# Reading a nanobody interface on a phage integrase domain

A methionine on a short loop, flanked by an arginine and a lysine, gave this site its character: a greasy side chain with positive charges on either side. The target was the N-terminal SAM-like domain of a phage integrase from Thomasclavelia cocleata, and the binder was a 117-residue nanobody.

Target sequence: MVFKNILNEVYYEYMEYEGKQVRGYNTIVYYENTMKNYIENSIGRMKIRFIKYKQLQDYFNELEKNKSHTTAVNAKKVIFATL

Starting nanobody: QVQLQESGGGLVQPGGSLRLSCAASGSVFSNAIMGWYRQAPGKQREPVAISYLDDDYEYAEPVKGRFTISRDNAQNKVYLQMNSLKPEDTAVYYCWLLNYLRPSDSWGQGTQVTVSS

Predicted starting complex, target first:
């Protein structure tokens, strides 16, 4: 199977079957904004099996450096909610 | 910014072979995922072969066993060896690159592959 089990697919499956039922409206909004703005066209395209501690740390460090600490914290919350 | 330049497309008979090349210039990406997509006329662009990190490769089902992706990280190049070509492989083939640390991917201009008698 090609291009399955990437972080994006796992996130959308999580939101469809769990996240929208257990999260408040404001959390859902920032999850969706964070996905669209930062994750979906970056680390979200990686296979889950290759997203280890190093890849995550590199990604969050790049967001903190190039965007902000707040952006990196938000991305961390979204990604760890998914995993 | 990364610029991608494909080469190696052309016209070939069924059963023939072609080797596509893609050179990446600009920012060097040890963290980059590279690969090939294709688009036949009137159809959506679809993935063909992806070179993930650490020599992990993935292929679309219709091309498994016939196409081989390879990568030269020292020269920032990716290749697609296409064997046993079929008319349904006819498409524009696009080189694709994603630095997973950045929020956008890059595309080449495409190279035409035509498989016809």
């Amino acid at each position: 199977m090609v291009f399955k089990n990437i972080l994006n697919e796992v996130y959308y499956e999580y939101m469809e079957y769990e996240g929208k039922q257990v999260r408040g409206y404001n959390t859902i909004v920032y999850y969706e904004n964070t996905m669209k703005n930062y994750i979906e066209n970056s680390i979200g395209r990686m296979k889950i099996r290759f997203i280890k501690y190093k890849q995550l740390q590199d990604y969050f460090n790049e967001l903190e450096k190039n965007k902000s600490h707040t952006t990196a914290v938000n991305a961390k919350k979204v990604i760890f909610a998914t995993l | 910014q990364v610029q991608l330049q494909e080469s190696g497309g052309g016209l070939v008979q069924p059963g023939g072979s072609l080797r596509l090349s893609c050179a990446a210039s600009g920012s060097v990406f040890s963290n980059a995922i590279m690969g090939w997509y294709r688009q036949a006329p009137g159809k959506q662009r679809e993935p063909v072969a992806i070179s993930y990190l650490d020599d992990d490769y993935e292929y679309a089902e219709p091309v498994k066993g016939r196409f081989t992706i390879s990568r030269d990280n020292a020269q920032n190049k990716v290749y697609l060896q296409m064997n046993s070509l079929k008319p349904e492989d006819t498409a524009v083939y696009y080189c694709w690159l994603l630095n997973y640390l950045r929020p956008s991917d890059s595309w080449g201009q495409g190279t035409q592959v035509t498989v016809s008698s």

Every structure and outcome below came from computational prediction, with no experimental confirmation. Numbering runs sequentially along each chain and follows no antibody scheme. Substitutions were always in the nanobody, and each variant was built on and compared with the incumbent, the best design up to that point.

## CDR3 and the surface around Arg45 and Met46

The first variant was L98F, at a CDR3 leucine that rested against target Arg45. Predicted affinity rose sharply, and this became the incumbent. Phe98 kept that contact and also reached target Ser42, probably because a broad ring covered more of this surface than leucine could. Elsewhere, binder Leu53 picked up target Phe50, while binder Glu58 lost its salt bridge to target Lys47.

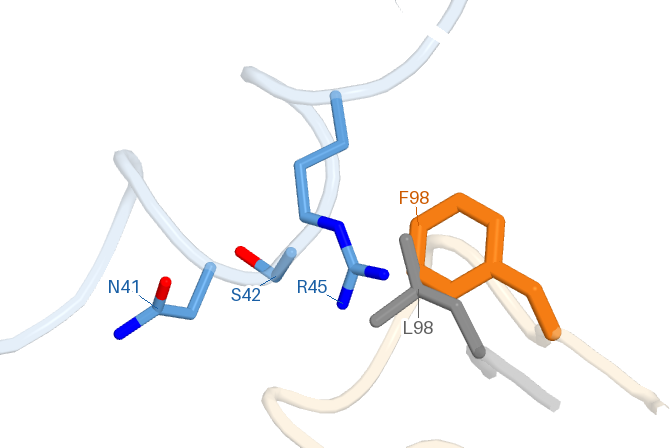
L98F beside target Asn41, Ser42 and Arg45, with the old side chain in gray, the new one in orange and target residues in blue. Each close-up shows one of several predicted models, with close polar atoms joined by dashes; the discussion ignores those that don't recur across predictions.

Next came L101Y+D105I. Leu101 had packed on target Asp58 and Tyr59, and Asp105 had formed a salt bridge with target Arg45. The pair brought a steep fall in predicted affinity, and no reliable binding pose emerged. Isoleucine could not replace the charge pair, and tyrosine may have been too bulky, but their effects could not be separated.

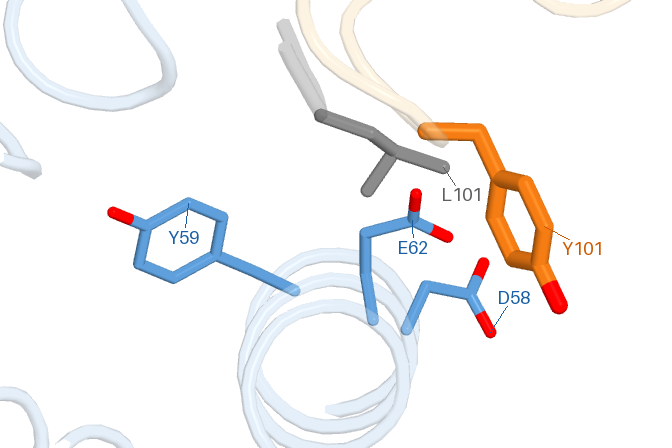
L101Y overlaid on the earlier design's pose, near target Asp58, Tyr59 and Glu62.

F98L+Y100L restored the original leucine over target Arg45 and replaced Tyr100, which touched target Ile43, Met46 and Gln55 and made a backbone-to-backbone hydrogen bond with Ile43. Predicted affinity fell heavily, and the complex could not be placed with confidence. Since the starting design had docked with Leu98, suspicion fell on losing the tyrosine ring, which may have held that backbone in position.

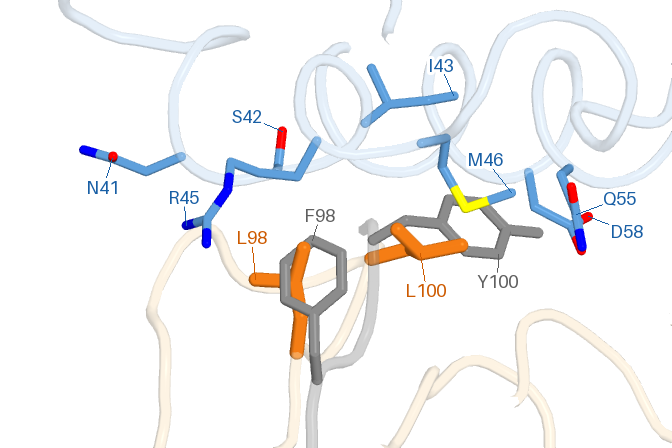
Y100L and F98L among target Ser42, Ile43, Arg45, Met46 and Gln55.

In L53N+D105G, the outgoing residues were a CDR2 leucine lying on target Met46 and Phe50 and the aspartate paired with target Arg45. Predicted affinity fell a long way, with no dependable pose. Removing a hydrophobic contact and a salt bridge together plausibly cost too much.

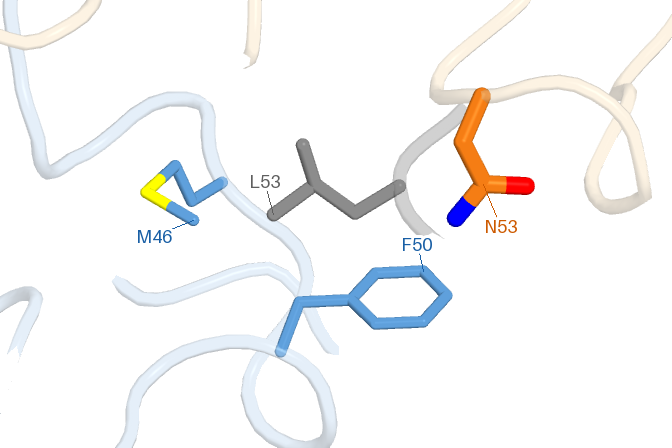
L53N next to target Met46 and Phe50.

Y100Q+L101I changed neighbouring CDR3 residues: the tyrosine on target Ile43, Met46 and Gln55, and the leucine on target Asp58 and Tyr59. A large fall in predicted affinity followed, and the docking became uncertain. Glutamine lacked a flat aromatic face, and isoleucine branched closer to the backbone than leucine, so either could have spoiled the fit.

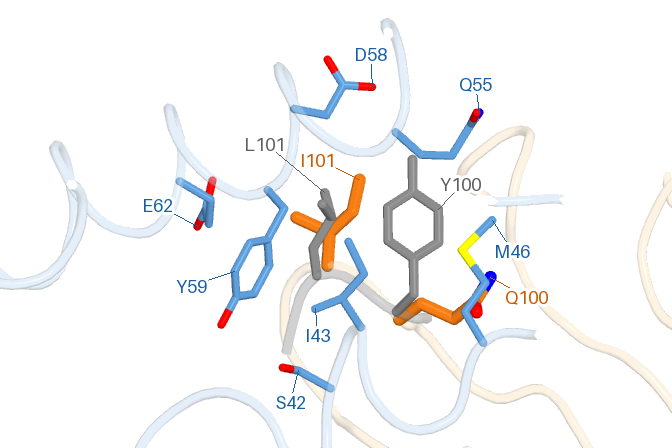
Y100Q and L101I with target Ile43, Met46, Gln55, Asp58 and Tyr59.

## CDR2 and the Asn41 edge

L53R put a charged residue in place of the leucine on target Met46 and Phe50. Predicted affinity held roughly steady, and the incumbent stayed. Arg53 only grazed target Gln55, while binder Glu58 regained its salt bridge with target Lys47. Either that bridge compensated, or the leucine's packing had contributed little.

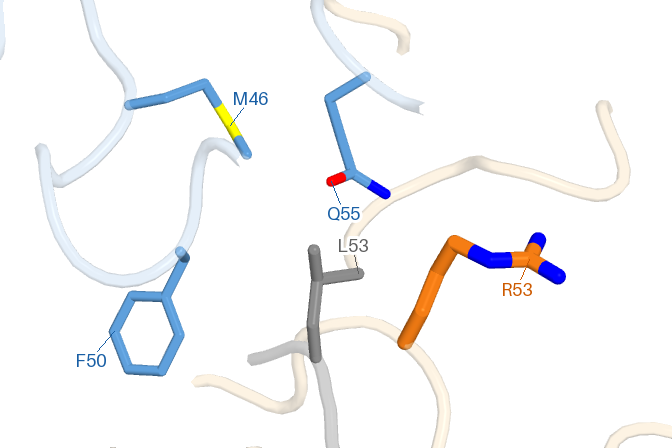
L53R near target Met46, Phe50 and Gln55.

With P103Y, a CDR3 proline that leaned on target Asn41 became a large aromatic. Predicted affinity fell. Tyr103 still packed on Asn41 and found no further partner, so the extra bulk apparently bought nothing and may have disturbed the loop.

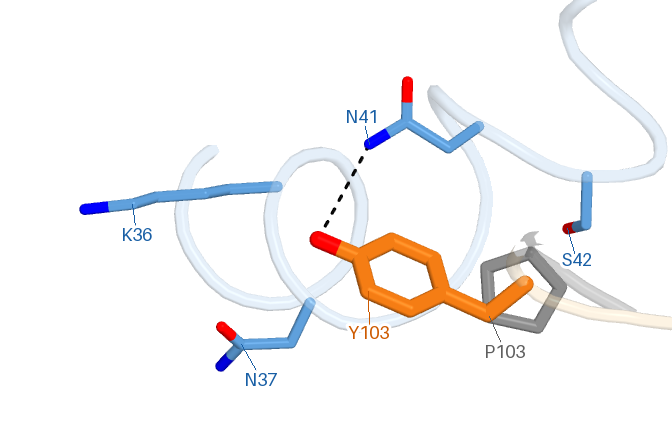
P103Y beside target Lys36, Asn37, Asn41 and Ser42.

E58I+R102H involved both ends of the interface: Glu58 touched target Met1, and Arg102 formed a salt bridge with target Glu62. The result was a fall in predicted affinity. Ile58 packed on target Lys47, and His102 packed on and hydrogen-bonded to Glu62, but neither offered a full complementary charge. Binder Ile50, Tyr52 and Leu53 also lost contacts with target Val2, Lys47 and Phe50 respectively, suggesting that CDR2 had loosened.

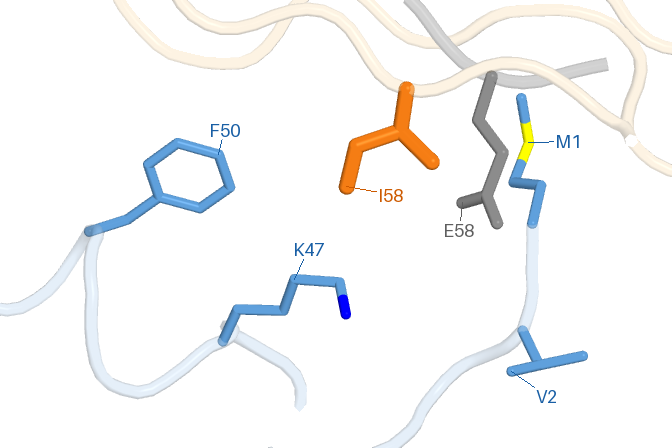
E58I with target Met1, Val2, Lys47 and Phe50.

I33V+P103G trimmed the CDR1 isoleucine on target Met46 and the proline on target Asn41. Predicted affinity rose, and both substitutions were carried forward. Val33 still reached Met46, Gly103 merely brushed target Asn41 and Ser42, and binder Glu58 paired with target Lys47 again. Smaller side chains or a freer CDR3 may have let the nanobody settle better, though neither substitution was tested alone.

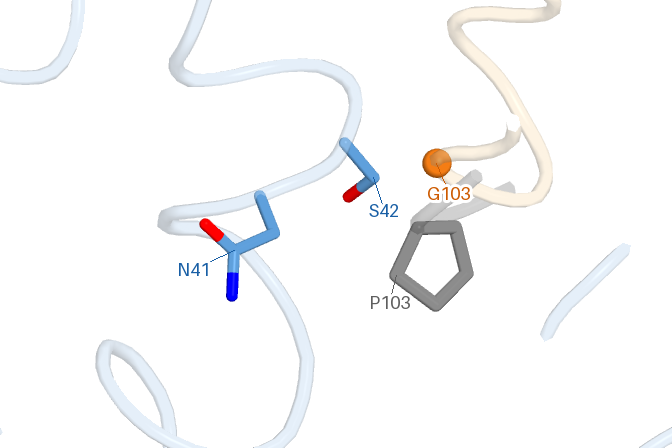
P103G next to target Asn41 and Ser42.

## The Asp58–Glu62 helix and neighbouring contacts

E58M+L101M introduced methionine at two sites. Glu58 had touched target Met1 and bridged to Lys47, while Leu101 had lain across target Asp58, Tyr59 and Glu62. Predicted affinity fell. Met58 made no persistent contact, and Met101 kept Asp58 and Tyr59 but missed Glu62. The lost charge pair and the reduced helix coverage were both plausible causes.

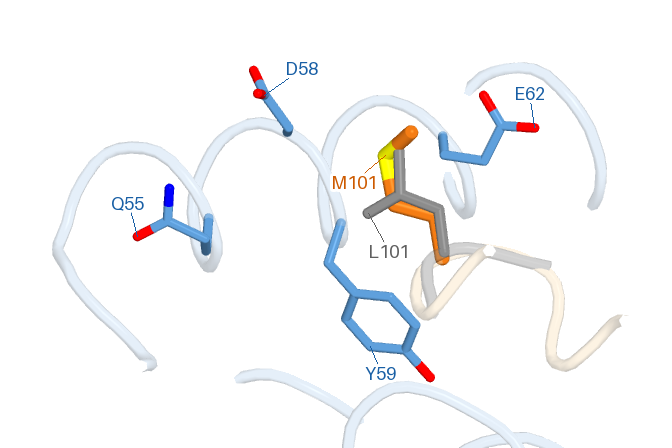
L101M against target Gln55, Asp58, Tyr59 and Glu62.

L101H changed only the leucine spanning target Asp58, Tyr59 and Glu62. Here too, predicted affinity fell. Histidine missed Glu62, as methionine had, and binder Leu53 took over from Val33 on target Met46. Leucine's branched, nonpolar tip seemed to suit this helix face better than a flat polar ring.

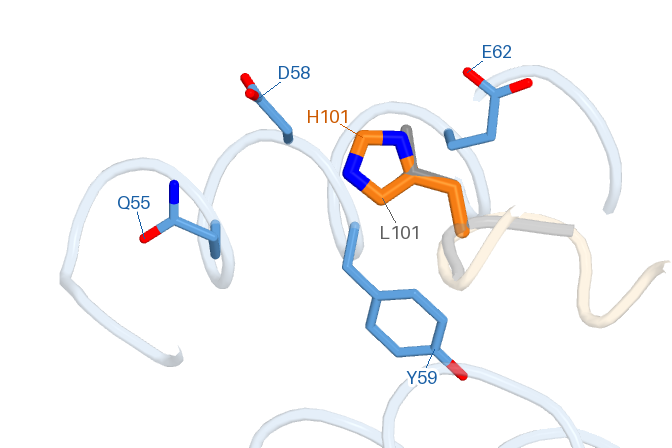
L101H against target Gln55, Asp58, Tyr59 and Glu62.

L53W+G103V enlarged Leu53, by then resting on target Gln55, and the glycine skimming target Asn41 and Ser42. Down went predicted affinity. Yet Trp53 packed on target Met46 and Gln55 and hydrogen-bonded to the Phe50 backbone, Val103 packed on Asn41, and binder Asp56 gained a salt bridge to target Lys52. These contacts did not explain the loss; valine may have constrained the loop.

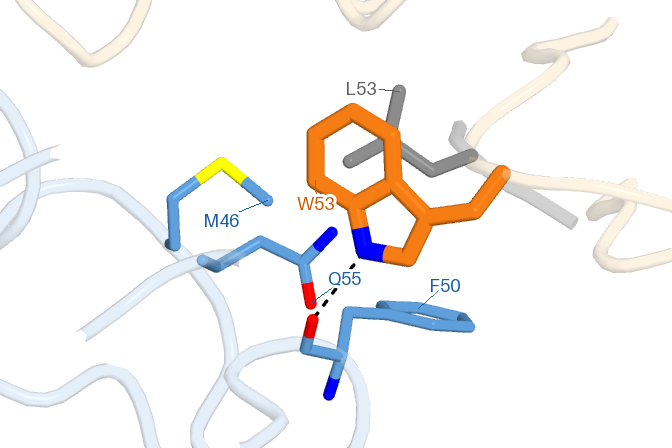
L53W near target Met46, Phe50 and Gln55.

D105N swapped the aspartate paired with target Arg45 for its neutral amide. The modelled affinity fell. Asn105 hardly reached the arginine, and new contacts from binder Leu53 to target Met46 and binder Trp96 to target Phe3 did not compensate. With side-chain shape nearly unchanged, this was the clearest evidence that the negative charge mattered.

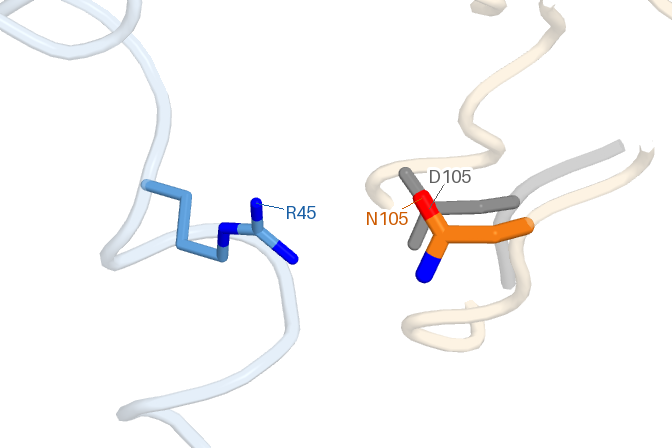
D105N beside target Arg45.

Y100F+G103F removed the hydroxyl from the tyrosine on target Ile43, Met46 and Gln55, and added a ring where glycine had brushed target Asn41 and Ser42. Predicted affinity fell drastically, leaving no trustworthy pose. Tyrosine at 103 had earlier allowed docking, which hinted that the Tyr100 hydroxyl mattered, but the background had changed and Phe103 could also have been responsible.

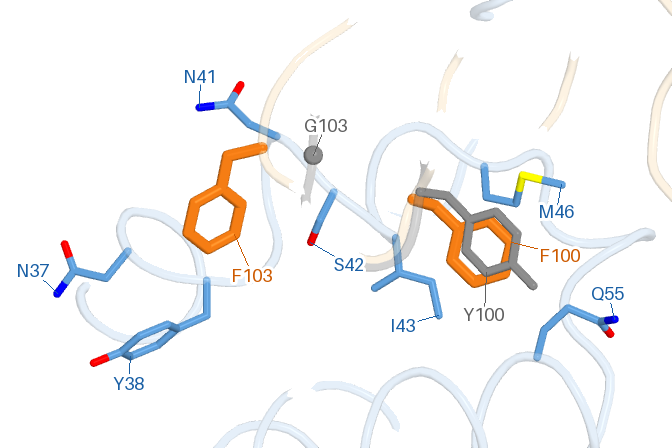
Y100F and G103F among target Asn41, Ser42, Ile43, Met46 and Gln55.

F98L+L101Q replaced the ring on target Ser42 and Arg45 along with the leucine on target Asp58, Tyr59 and Glu62. Predicted affinity fell. Leu98 retained only Arg45, and Gln101 made just glancing contact with target Ser42, Asp58 and Tyr59. Thinner packing at both positions was the likely reason.

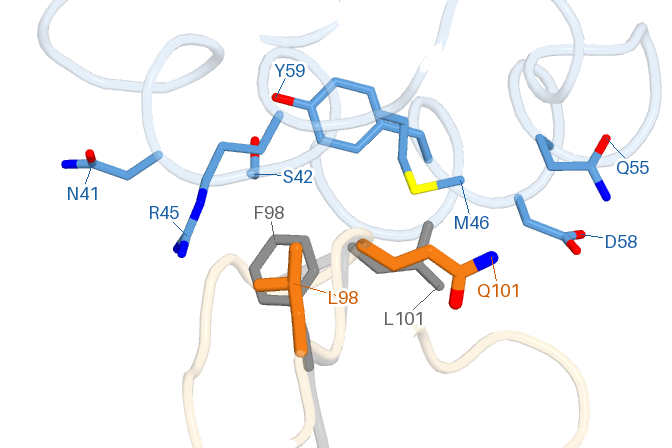
L101Q and F98L with target Ser42, Arg45, Asp58 and Tyr59.

Y52H+D105K altered a CDR2 tyrosine on target Lys47 and Phe50 and reversed the charge facing target Arg45. This variant also saw predicted affinity fall. His52 preserved both contacts, but Lys105 sat close to the arginine, where repulsion would be expected. The interface shifted too: binder Trp96 and Phe98 gained target Phe3, while binder Val33, Phe98 and Tyr100 lost target Met46, Ser42 and Gln55 respectively.

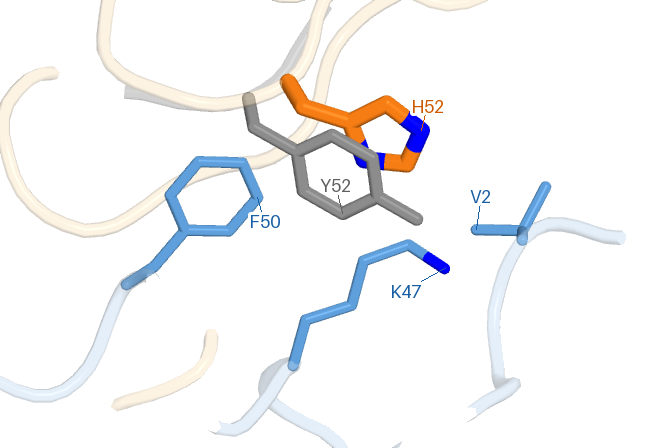
Y52H near target Val2, Lys47 and Phe50.

## The periphery

Y57F+R102K made conservative changes to a CDR2 tyrosine that scarcely met target Arg49 and to the arginine bridging to target Glu62. Predicted affinity rose, making this the new incumbent. Phe57 had no lasting contact, whereas Lys102 kept the salt bridge and also packed against Glu62. That closer fit offered a possible explanation, although an indirect effect of Phe57 could not be excluded.

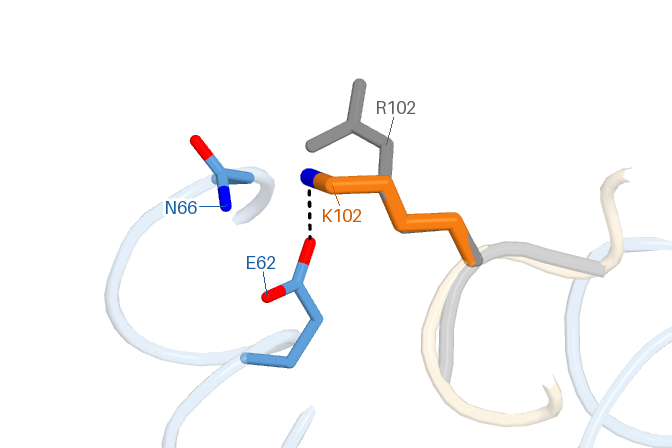
R102K beside target Glu62 and Asn66.

L53F+D54N changed the leucine then on target Phe50 and an adjacent aspartate with no consistent partner. Predicted affinity was essentially unchanged, so the pair was not kept. Phe53 spread over target Met46, Phe50 and Gln55, and Asn54 stayed unengaged. Binder Ile50 gained target Val2, but it and Pro47 lost target Phe3, perhaps cancelling any benefit.

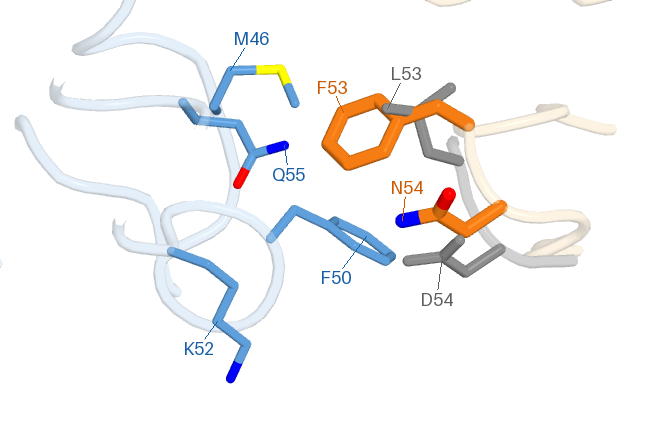
L53F and D54N near target Met46, Phe50, Lys52 and Gln55.

V28T made a CDR1 valine more polar at a position with no regular target contact. Predicted affinity barely moved, and the incumbent remained. Thr28 stayed clear of the target as well, consistent with a position outside the interface, although a few contacts elsewhere reshuffled.

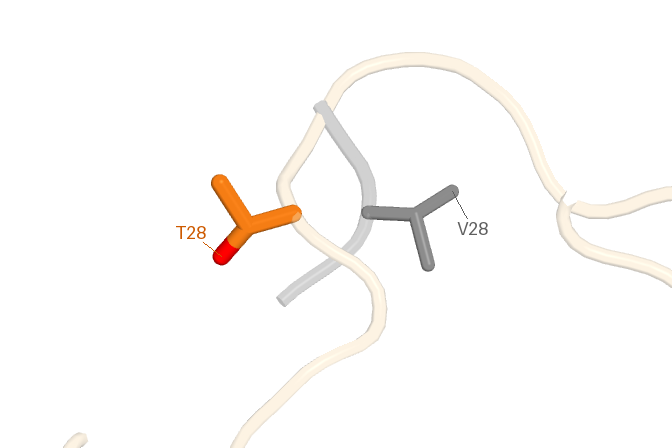
V28T, with no target residue close enough to be drawn.

## The whole interface

The best design was the Y57F+R102K variant, carrying I33V+Y57F+L98F+R102K+P103G in total. Its predicted affinity was far above that of the starting nanobody, though confidence in the modelled interface was only moderate.

Final nanobody: QVQLQESGGGLVQPGGSLRLSCAASGSVFSNAVMGWYRQAPGKQREPVAISYLDDDFEYAEPVKGRFTISRDNAQNKVYLQMNSLKPEDTAVYYCWLFNYLKGSDSWGQGTQVTVSS

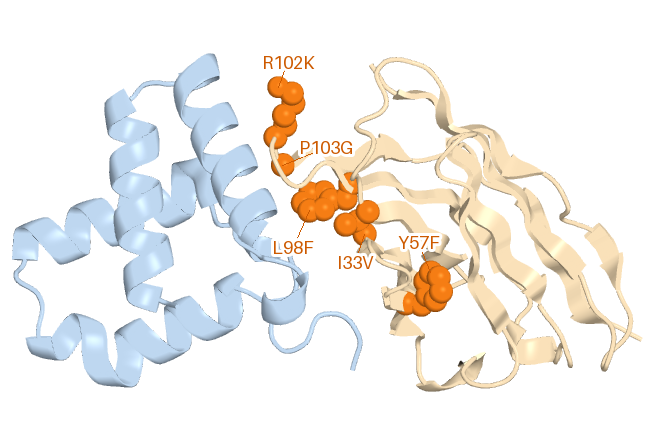
The final complex, with the target in pale blue, the binder in pale orange and side chains that differ from the start as orange spheres.

The predictions favored hydrophobic cover around target Met46, bordered by complementary charges. In CDR3, that meant phenylalanine at 98 over target Ser42, Arg45 and Met46, tyrosine at 100 against target Ile43, Met46, Phe50 and Gln55, and leucine at 101 along the target's Asp58–Glu62 helix. Binder Val33 and Tyr52 completed the cover on Met46, while Pro47 and Ile50 met target Phe3.

Around the edge, the favored arrangement set binder Asp105 against target Arg45, binder Glu58 against target Lys47 and binder Lys102 against target Glu62. Binder Asp56 also paired with target Arg49 but was never varied. Glycine at 103 belonged to the best combination, and positions 28 and 53 tolerated some change.

The predictions argued against neutralizing or reversing Asp105, replacing Leu101, or adding bulk at 103. Every variant lacking Tyr100 also lost its confident pose, although each carried a second substitution. Extra contacts alone did not guarantee a rise in predicted affinity.